# Editing an antibody against KhpA

An arginine projects from a helix of KhpA, an RNA-binding protein from Actinomycetota. In the starting model, the light chain of an antibody Fv surrounded it with a tyrosine and acidic side chains, while the heavy chain lay across neighbouring strands bearing glutamates and nonpolar residues.

Target sequence: MDEGAQDITELVKGIVLALVDEPDQAEVTSVYEGETIIVSIQVTPDDVGKIIGRQGRIIKSIRTLARAASSLGDGEQVEVEVLD

Starting antibody: VH: EVQLQQSGPELVQPGASVKISCKTSGYKIKSYRVHWVKQSHGKSLEWIGGIDTENGKTSYKQSFKDKATLTVDKSSSTAYMELNSLTSEDSAVYYCATLFRGYWGQGTLVTVSA VL: DILLTQSPAILSVSPGERVSFSCRASQSYISSAHWFQQRINGSPRLLIEYTDDLVSGIPSRFSGSGSGTDFTLTINSVESEDIADYYCQQRGQQLITFGSGTKLEIK

Predicted starting complex, target first:
């Protein structure tokens, strides 16, 4: 298991679980596509707005933090996506 | 690399049905949604509906609920859209897409001719 | 239901000019827009997510902005390869809506 990808995934998951009404139905996973870590967020439809935020402010903040965490590890590119 | 490959063009008669396929490959995630979009010649994109590839749960734009039926075959990673009771208004290019990362199929032309 | 009105239907500009595309939503509860480019005979291509988040691999001459119900896509210096139709999109309430589209022509 890539230690950097696991650390980033756990960071994103911690944030997601704090924001949603239905944490038991939230799933945060990651895979590699080439050199890029793809972190995927799946939540209930009613919780999607809580992850995105007004004008995308929340999802953009999550992306910024995930990229910062990557630069502390292996420096890999990170994309964070909400599965909708 | 993720690819969405759609079935080929269809020429059909009014009143018939057509079933369009969308095969996904290269996806490493377990669950995602496949969306279907209509584009009539010279006109904008119109969302038809979407289907979850893991559990088959669907959502439809209200105007398409009686026109389109979405299904998925999990074992072959293929999503389908069936259009029934075709009229000339159904002539269009139909796309499948995943909104996650913006992957789109190449489009399937459906022509309904008298 | 959300309506996305794009204006004008056609923009005609010279190479190198700055151009802006307008998208107005009938409701603001989501308050973000996504932008797609579609070249002739091509599939739509995602340019911008969540109003202003430029997609990896898209040229930096593209940018997005907006708040409330008003959203703008801007091309800072138009190039000939930018000839295309441009669509805004909103996602919310398990519904997806595309705007009416704006065609970009180069003089």
């Amino acid at each position: 298991m890539d230690e950097g990808a696991q650390d980033i995934t756990e960071l994103v998951k911690g944030i997601v679980l704090a924001l949603v009404d239905e944490p038991d139905q939230a799933e945060v996973t990651s895979v590699y596509e080439g050199e890029t870590i793809i972190v995927s967020i799946q939540v209930t439809p009613d919780d999607v707005g809580k992850i995105i935020g007004r004008q995308g402010r929340i999802i953009k903040s999550i992306r910024t933090l995930a990229r910062a965490a990557s630069s502390l590890g292996d420096g890999e590119q990170v994309e964070v996506e909400v599965l909708d | 690399e993720v690819q969405l490959q759609q079935s080929g063009p269809e020429l059909v008669q009014p009143g018939a049905s057509v079933k369009i396929s969308c095969k996904t490959s290269g996806y490493k995630i377990k669950s995602y949604r496949v969306h279907w979009v209509k584009q009539s010649h010279g006109k904008s994109l119109e969302w038809i509906g979407g289907i979850d590839t893991e559990n088959g749960k669907t959502s439809y734009k209200q105007s398409f609920k009686d026109k389109a039926t979405l299904t998925v075959d999990k074992s072959s990673s293929t999503a389908y859209m069936e259009l029934n009771s075709l009229t000339s208004e159904d002539s269009a290019v139909y796309y499948c897409a995943t909104l996650f990362r913006g992957y789109w199929g190449q489009g399937t032309l459906v022509t309904v001719s008298a | 239901d959300i309506l996305l009105t794009q204006s004008p239907a056609i923009l005609s500009v010279s190479p190198g000019e700055r151009v802006s595309f307008s998208c107005r939503a009938s409701q603001s509860y989501i308050s973000s827009a996504h932008w797609f480019q579609q070249r002739i005979n091509g599939s739509p291509r995602l340019l911008i997510e969540y109003t202003d988040d430029l997609v990896s691999g898209i040229p930096s001459r593209f940018s997005g902005s907006g708040s409330g119900t008003d959203f703008t896509l801007t091309i800072n210096s138009v190039e000939s390869e930018d000839i295309a139709d441009y669509y805004c999109q909103q996602r919310g309430q398990q519904l997806i809506t595309f705007g009416s589209g704006t065609k970009l022509e180069i003089k």

All structures and binding effects described here were predicted by computation, and none was measured in an experiment. Antibody residues are marked HC (heavy chain) or LC (light chain) and numbered sequentially along each chain; unmarked residues belong to the target. Each step began from the current lead, the best design up to that point.

## Step 1: HC Arg33Gln and HC Arg101Lys

HC Arg33, in CDR-H1, rested against the target's last residue, Asp84. HC Arg101, in CDR-H3, formed a salt bridge with Glu33 and lay against Ile38 and Glu81. Together, the edits were expected to weaken the complex greatly.

The variant could not be placed reliably on the target and was dropped. Glutamine has no charge, and lysine lacks arginine's broad, hydrogen-bonding guanidinium group, so either edit might have spoiled the match to this acidic surface.

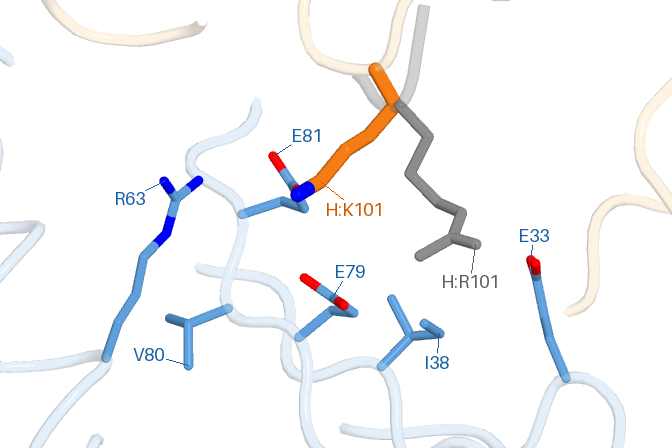
HC Arg101Lys laid onto the earlier pose near Glu33, Ile38 and Glu81, with the old side chain gray, the new one orange and target residues blue. Here and below, any dashes link polar atoms that lie close in one sampled model; some don't hold up in repeat predictions, and the text doesn't count them.

## Step 2: HC Ile29Leu

HC Ile29, in CDR-H1, touched Val31 and Leu83 on the target's strands. The edit appeared inconsequential for predicted binding.

Leucine kept Val31 and traded Leu83 for Ser40, while HC Lys30 gained a salt bridge with Glu27. The patch probably accepted either branching pattern. The current lead stayed unchanged.

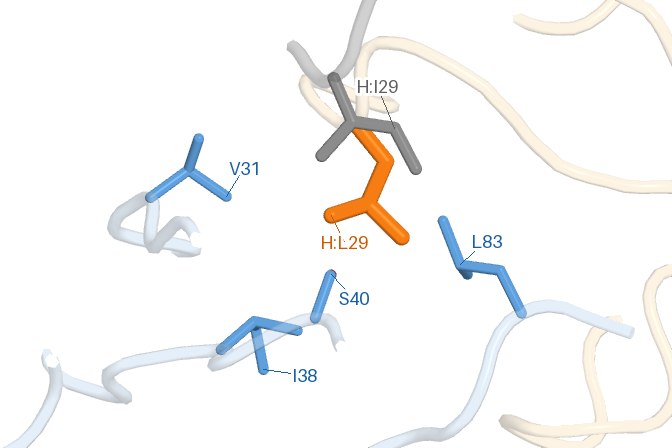
HC Ile29Leu beside Val31, Ser40 and Leu83.

## Step 3: LC Ile30Tyr and LC Ser31Gly

Both CDR-L1 residues only grazed a target loop, LC Ile30 at Gly53 and Arg54, and LC Ser31 at Gln55. In terms of predicted binding, the pair made the antibody far superior to the current lead, and both edits were carried forward.

The tyrosine settled against Gly49 and Ile52, and its backbone hydrogen-bonded to that of Gln55. LC Gly31 still only brushed Gln55, and HC Tyr103 gained packing against Glu33. The ring probably covered surface left open by Gly49's lack of a side chain, while the new glycine may have let the antibody loop bend. Their shares could not be separated.

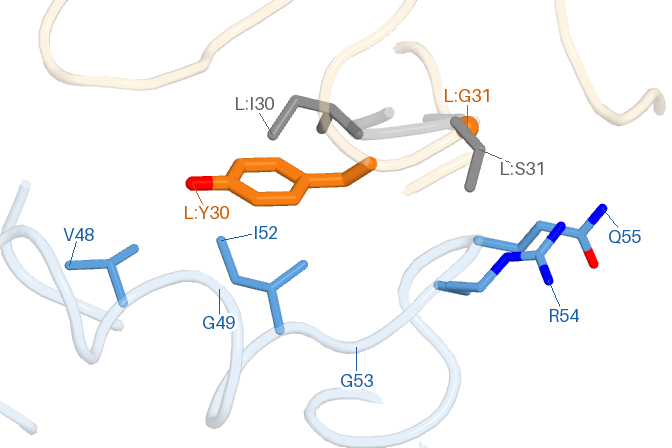
LC Ile30Tyr and LC Ser31Gly near Gly49, Ile52 and Gln55.

## Step 4: HC Ile29Phe and HC Arg33Asn

In the current lead, HC Ile29 skimmed Val31 and Ser40, and HC Arg33 still leaned on Asp84. These edits were expected to weaken the complex and were discarded.

Phenylalanine found no steady partner, and asparagine hardly reached Asp84. HC Tyr32 gained a hydrogen bond to Glu33, but HC Ser31 lost one to Gln42, and HC Glu54 approached the like-charged Glu27. A poorly fitting ring or the loss of positive charge near Asp84 could have been responsible.

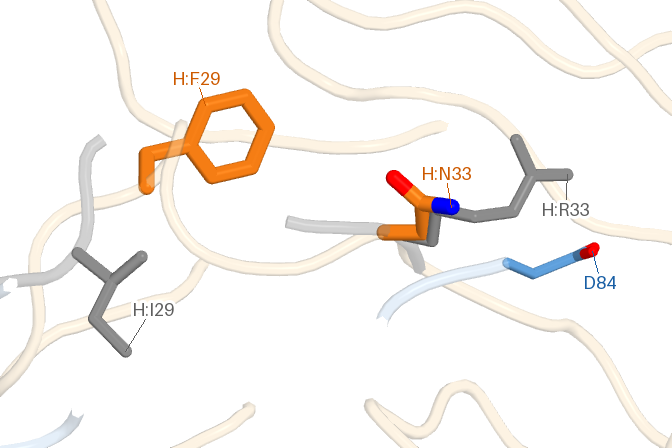
HC Ile29Phe and HC Arg33Asn with Asp84, the old antibody laid onto the new pose.

## Step 5: HC Phe100Tyr

HC Phe100, in CDR-H3, lay on Glu81 and Leu83. Adding a hydroxyl appeared beneficial to modelled binding, and the variant became the current lead.

The tyrosine hydrogen-bonded to Glu33 and packed against Glu33, Ile38 and Glu81. HC Lys28 regained a hydrogen bond to the backbone of Tyr32, while HC Tyr103 lost its packing against Glu33. The side chain may have sat better on this partly polar, partly greasy surface, although the contacts did not single out a cause.

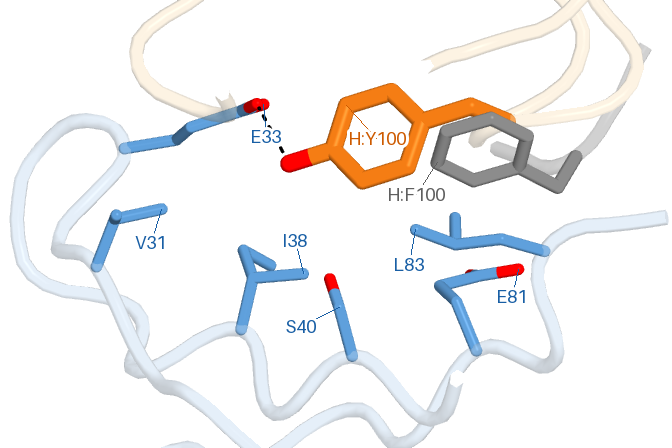
HC Phe100Tyr among Glu33, Ile38, Glu81 and Leu83.

## Step 6: LC Tyr50Gly

LC Tyr50, in CDR-L2, nestled among Ile52, Gly56, Ile59 and the helix arginine, Arg63, with a backbone hydrogen bond to Lys60. For binding the target, the edit was predicted to make the antibody far inferior to the current lead.

No dependable pose emerged, and tyrosine was retained. Removing the ring presumably left a gap against the helix, and glycine may also have loosened the loop.

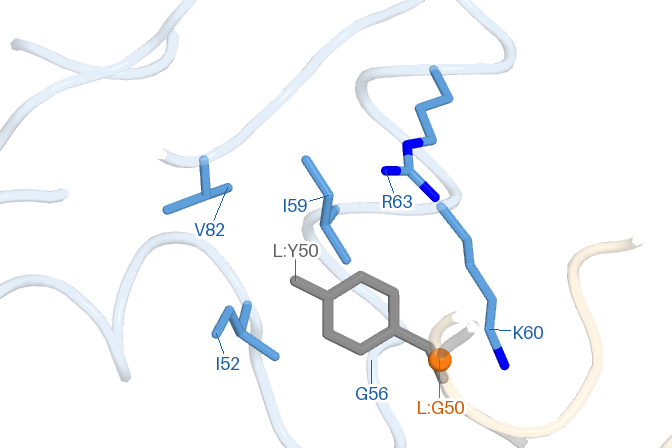
LC Tyr50Gly laid onto the earlier pose, with Ile52, Ile59 and Arg63.

## Step 7: LC Tyr30Ser

LC Tyr30 covered Gly49 and Ile52 and bonded to Gln55 backbone to backbone. The edit was expected to weaken the complex severely and was not kept.

Serine preserved the backbone bond but lost the packing, and HC Tyr100 no longer packed against Glu33. This suggested that the backbone bond was insufficient without nonpolar bulk against the helix.

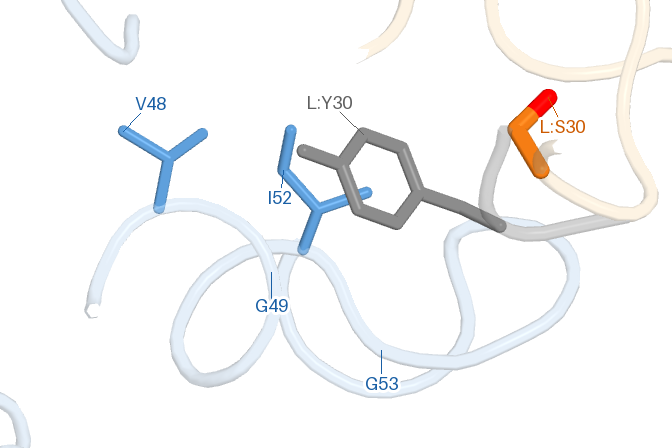
LC Tyr30Ser facing Val48, Gly49 and Ile52.

## Step 8: HC Ser31Leu and LC Asp52Glu

HC Ser31, in CDR-H1, made glancing contact with Gln42 and Leu83, and LC Asp52, in CDR-L2, formed a salt bridge with Lys60. The pair appeared detrimental to predicted binding and was set aside.

Glutamate kept the bridge, but leucine made no lasting contact. HC Lys28 lost its hold on Val31 and Tyr32, and HC Ile29 left Leu83, although HC Tyr32 and LC Tyr30 found new partners. A disturbed CDR-H1 was a plausible cause, but a cost from the longer acid could not be excluded.

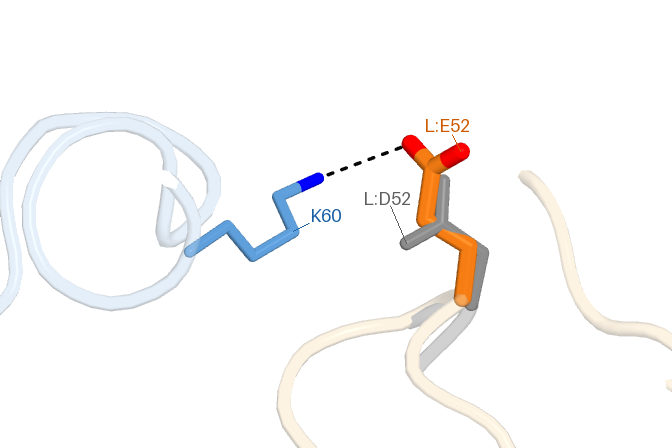
LC Asp52Glu beside Lys60.

## Step 9: HC Arg101Ile

HC Arg101 still paired with Glu33 and lay along Ile38 and Glu81. In terms of computed binding, the edit left the antibody far behind the current lead, so arginine stayed.

The model gave no trustworthy placement. A short, uncharged side chain probably could neither reach Glu33 nor offset the clustered negative charges on these strands.

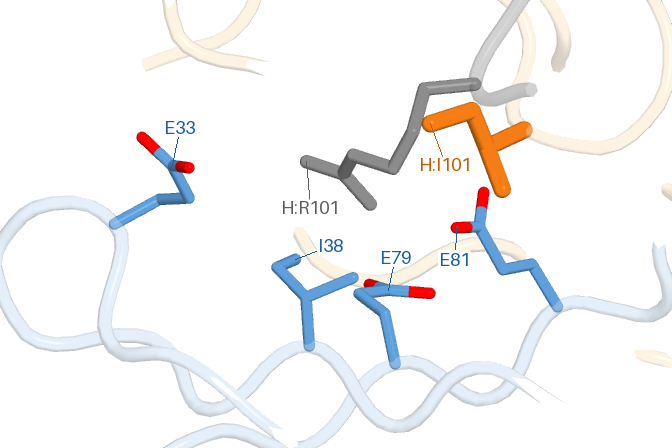
HC Arg101Ile near Glu33, Ile38, Glu79 and Glu81.

## Step 10: HC Tyr100Ile

HC Tyr100 hydrogen-bonded to Glu33 and also touched Ile38 and Glu81. The edit was expected to leave the strength of the complex about unchanged, and tyrosine remained.

Isoleucine rested on Glu81 and Leu83, and HC Lys28 lost its bond to Tyr32. Apparently neither the ring nor its hydrogen bond was essential. Phenylalanine had touched the same residues as isoleucine, so the contacts did not explain why only isoleucine matched tyrosine.

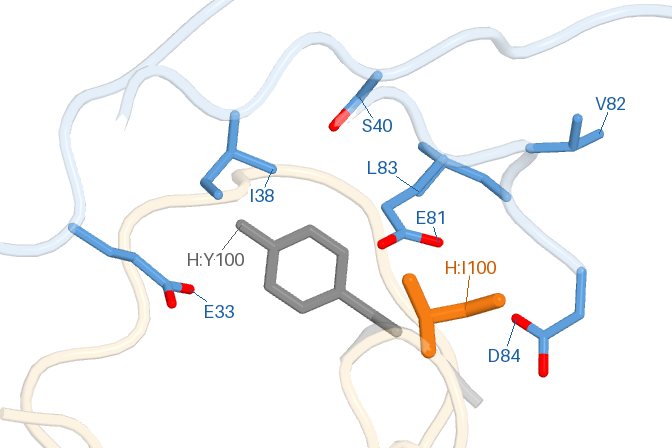
HC Tyr100Ile with Glu33, Glu81 and Leu83.

## Step 11: HC Tyr100Phe and LC Tyr30Phe

These edits removed the hydroxyls from HC Tyr100, which bonded to Glu33, and LC Tyr30, which covered Gly49 and Ile52. They appeared detrimental to modelled binding and were dropped.

LC Phe30 kept the tyrosine's contacts. HC Phe100 returned to Glu81 and Leu83, and HC Arg101 gained a salt bridge with Glu79. Reversing step 5 could have accounted for the decline, leaving the LC edit's effect uncertain.

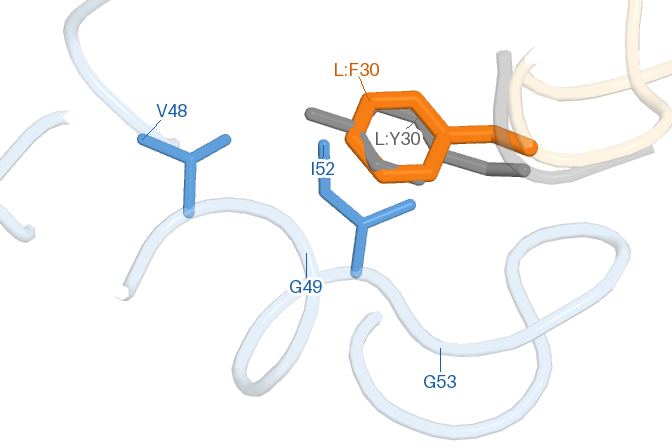
LC Tyr30Phe beside Gly49 and Ile52.

## Step 12: LC Ser56Leu

LC Ser56, in CDR-L2, scarcely reached Glu79. For predicted binding, the edit put the antibody on par with the current lead, and it was not adopted.

Leucine lay against Gln77 and Glu79. Nonpolar contact with such polar side chains probably offered little reward.

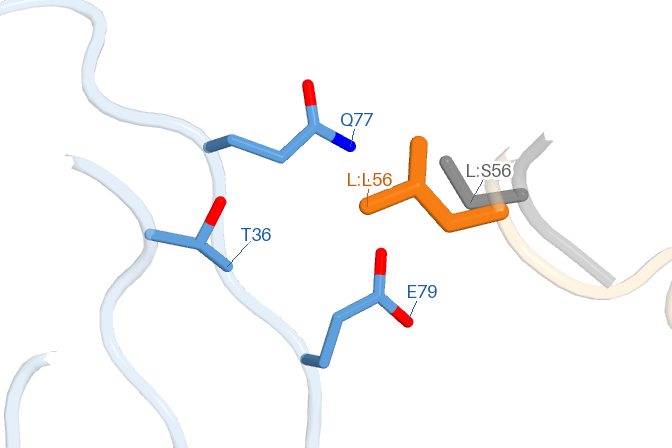
LC Ser56Leu near Thr36, Gln77 and Glu79.

## Step 13: HC Arg101Phe and LC Tyr50Leu

HC Arg101 supplied the salt bridge to Glu33, and LC Tyr50 sat against Ile52, Gly56, Ile59 and Arg63. Replacing both was expected to weaken the complex greatly, and neither edit was kept.

The variant had no reliable pose. As steps 6 and 9 suggested, losing either the LC ring or the HC charge might have sufficed, so leucine could not be judged alone.

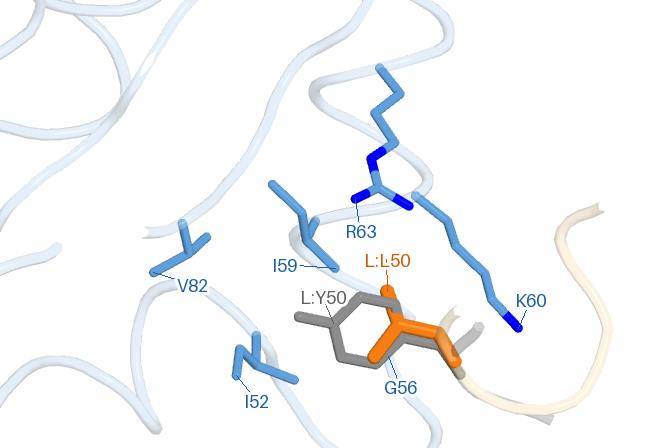
LC Tyr50Leu with Ile52, Ile59 and Arg63.

## Step 14: HC Lys28Ala and LC Tyr30Trp

HC Lys28, in CDR-H1, touched Val31 and bonded to the backbone of Tyr32, while LC Tyr30 lay over Gly49 and Ile52. The edits appeared harmful to predicted binding, and the current lead stood.

Alanine kept Val31 but lost the hydrogen bond. Tryptophan retained the tyrosine's contacts and added Val48. Either the lost lysine or an oversized ring may have outweighed that addition.

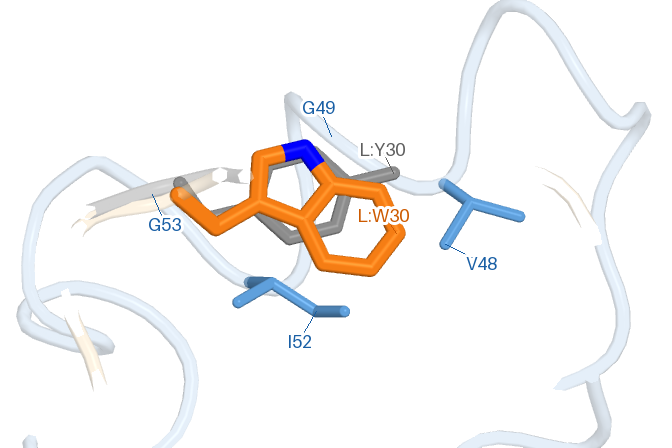
LC Tyr30Trp facing Val48, Gly49 and Ile52.

## Step 15: LC Tyr30Leu and LC Ser32Ala

LC Tyr30 contacted Gly49, Ile52 and the backbone of Gln55, and nearby LC Ser32 rested on Gln55. In terms of predicted binding, the pair made the antibody superior to the current lead, and both edits were kept.

Leucine packed only on Gly49, and alanine stayed against Gln55. HC His35 gained a hydrogen bond to the backbone of Asp84, HC Asp52 bonded to Gln42, and HC Leu99 met Asp84. Meanwhile, HC Lys28 left Val31 and Tyr32, and HC Tyr100 lost its bond to Glu33. The smaller side chains may together have let the whole antibody settle differently.

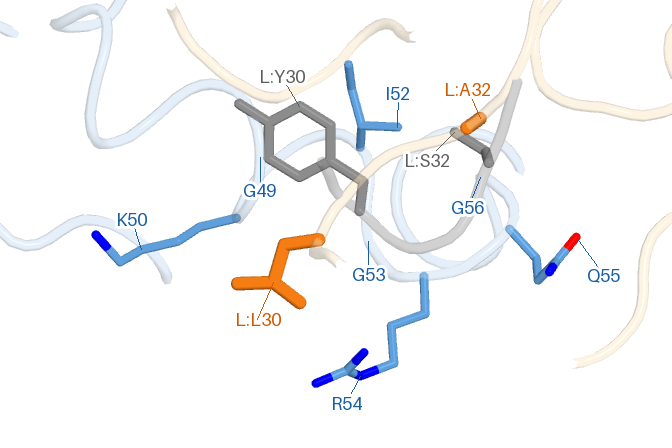
LC Tyr30Leu and LC Ser32Ala near Gly49, Ile52 and Gln55, the old antibody laid onto the new pose.

## The resulting design

The step 15 design was the best overall and was predicted to bind far better than the start. It carried HC Phe100Tyr, LC Ile30Leu, LC Ser31Gly and LC Ser32Ala, and its interface was modelled with confidence.

Final antibody: VH: EVQLQQSGPELVQPGASVKISCKTSGYKIKSYRVHWVKQSHGKSLEWIGGIDTENGKTSYKQSFKDKATLTVDKSSSTAYMELNSLTSEDSAVYYCATLYRGYWGQGTLVTVSA VL: DILLTQSPAILSVSPGERVSFSCRASQSYLGAAHWFQQRINGSPRLLIEYTDDLVSGIPSRFSGSGSGTDFTLTINSVESEDIADYYCQQRGQQLITFGSGTKLEIK

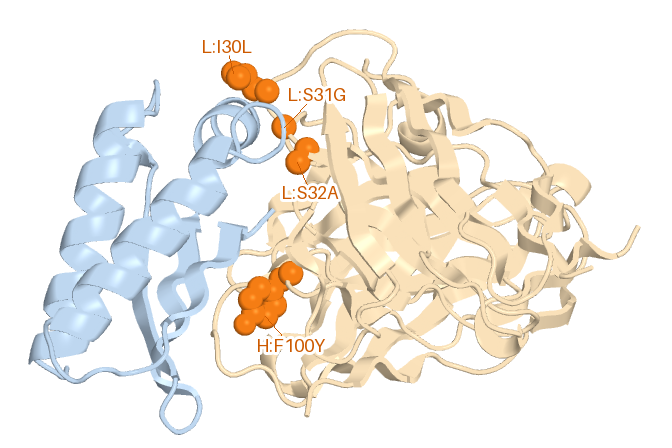
The whole final complex, with the target pale blue, the antibody pale orange and side chains that differ from the start as orange spheres.

## What KhpA wants from a binder

The predictions favored an anchor on each chain: arginine at HC 101, pairing with Glu33 and Glu79, and tyrosine at LC 50, against Ile52, Ile59 and Arg63. Around the latter, LC Glu49, LC Asp52 and LC Asp53 met the positive charges of Arg63 and Lys60, although their individual worth went untested.

In CDR-L1, the favored combination was a sizeable hydrophobic side chain at LC 30 over Gly49, followed by small residues along Gln55, with leucine, glycine and alanine faring best. At HC 100, tyrosine and isoleucine served about equally.

The predictions argued against stripping either anchor or shrinking LC 30 to serine. Variants that replaced HC Arg33 or enlarged HC 29 or HC 31 also fared worse, though these edits were only tried in pairs. Extra contact alone, as with leucine at LC 56, brought no expected gain in binding.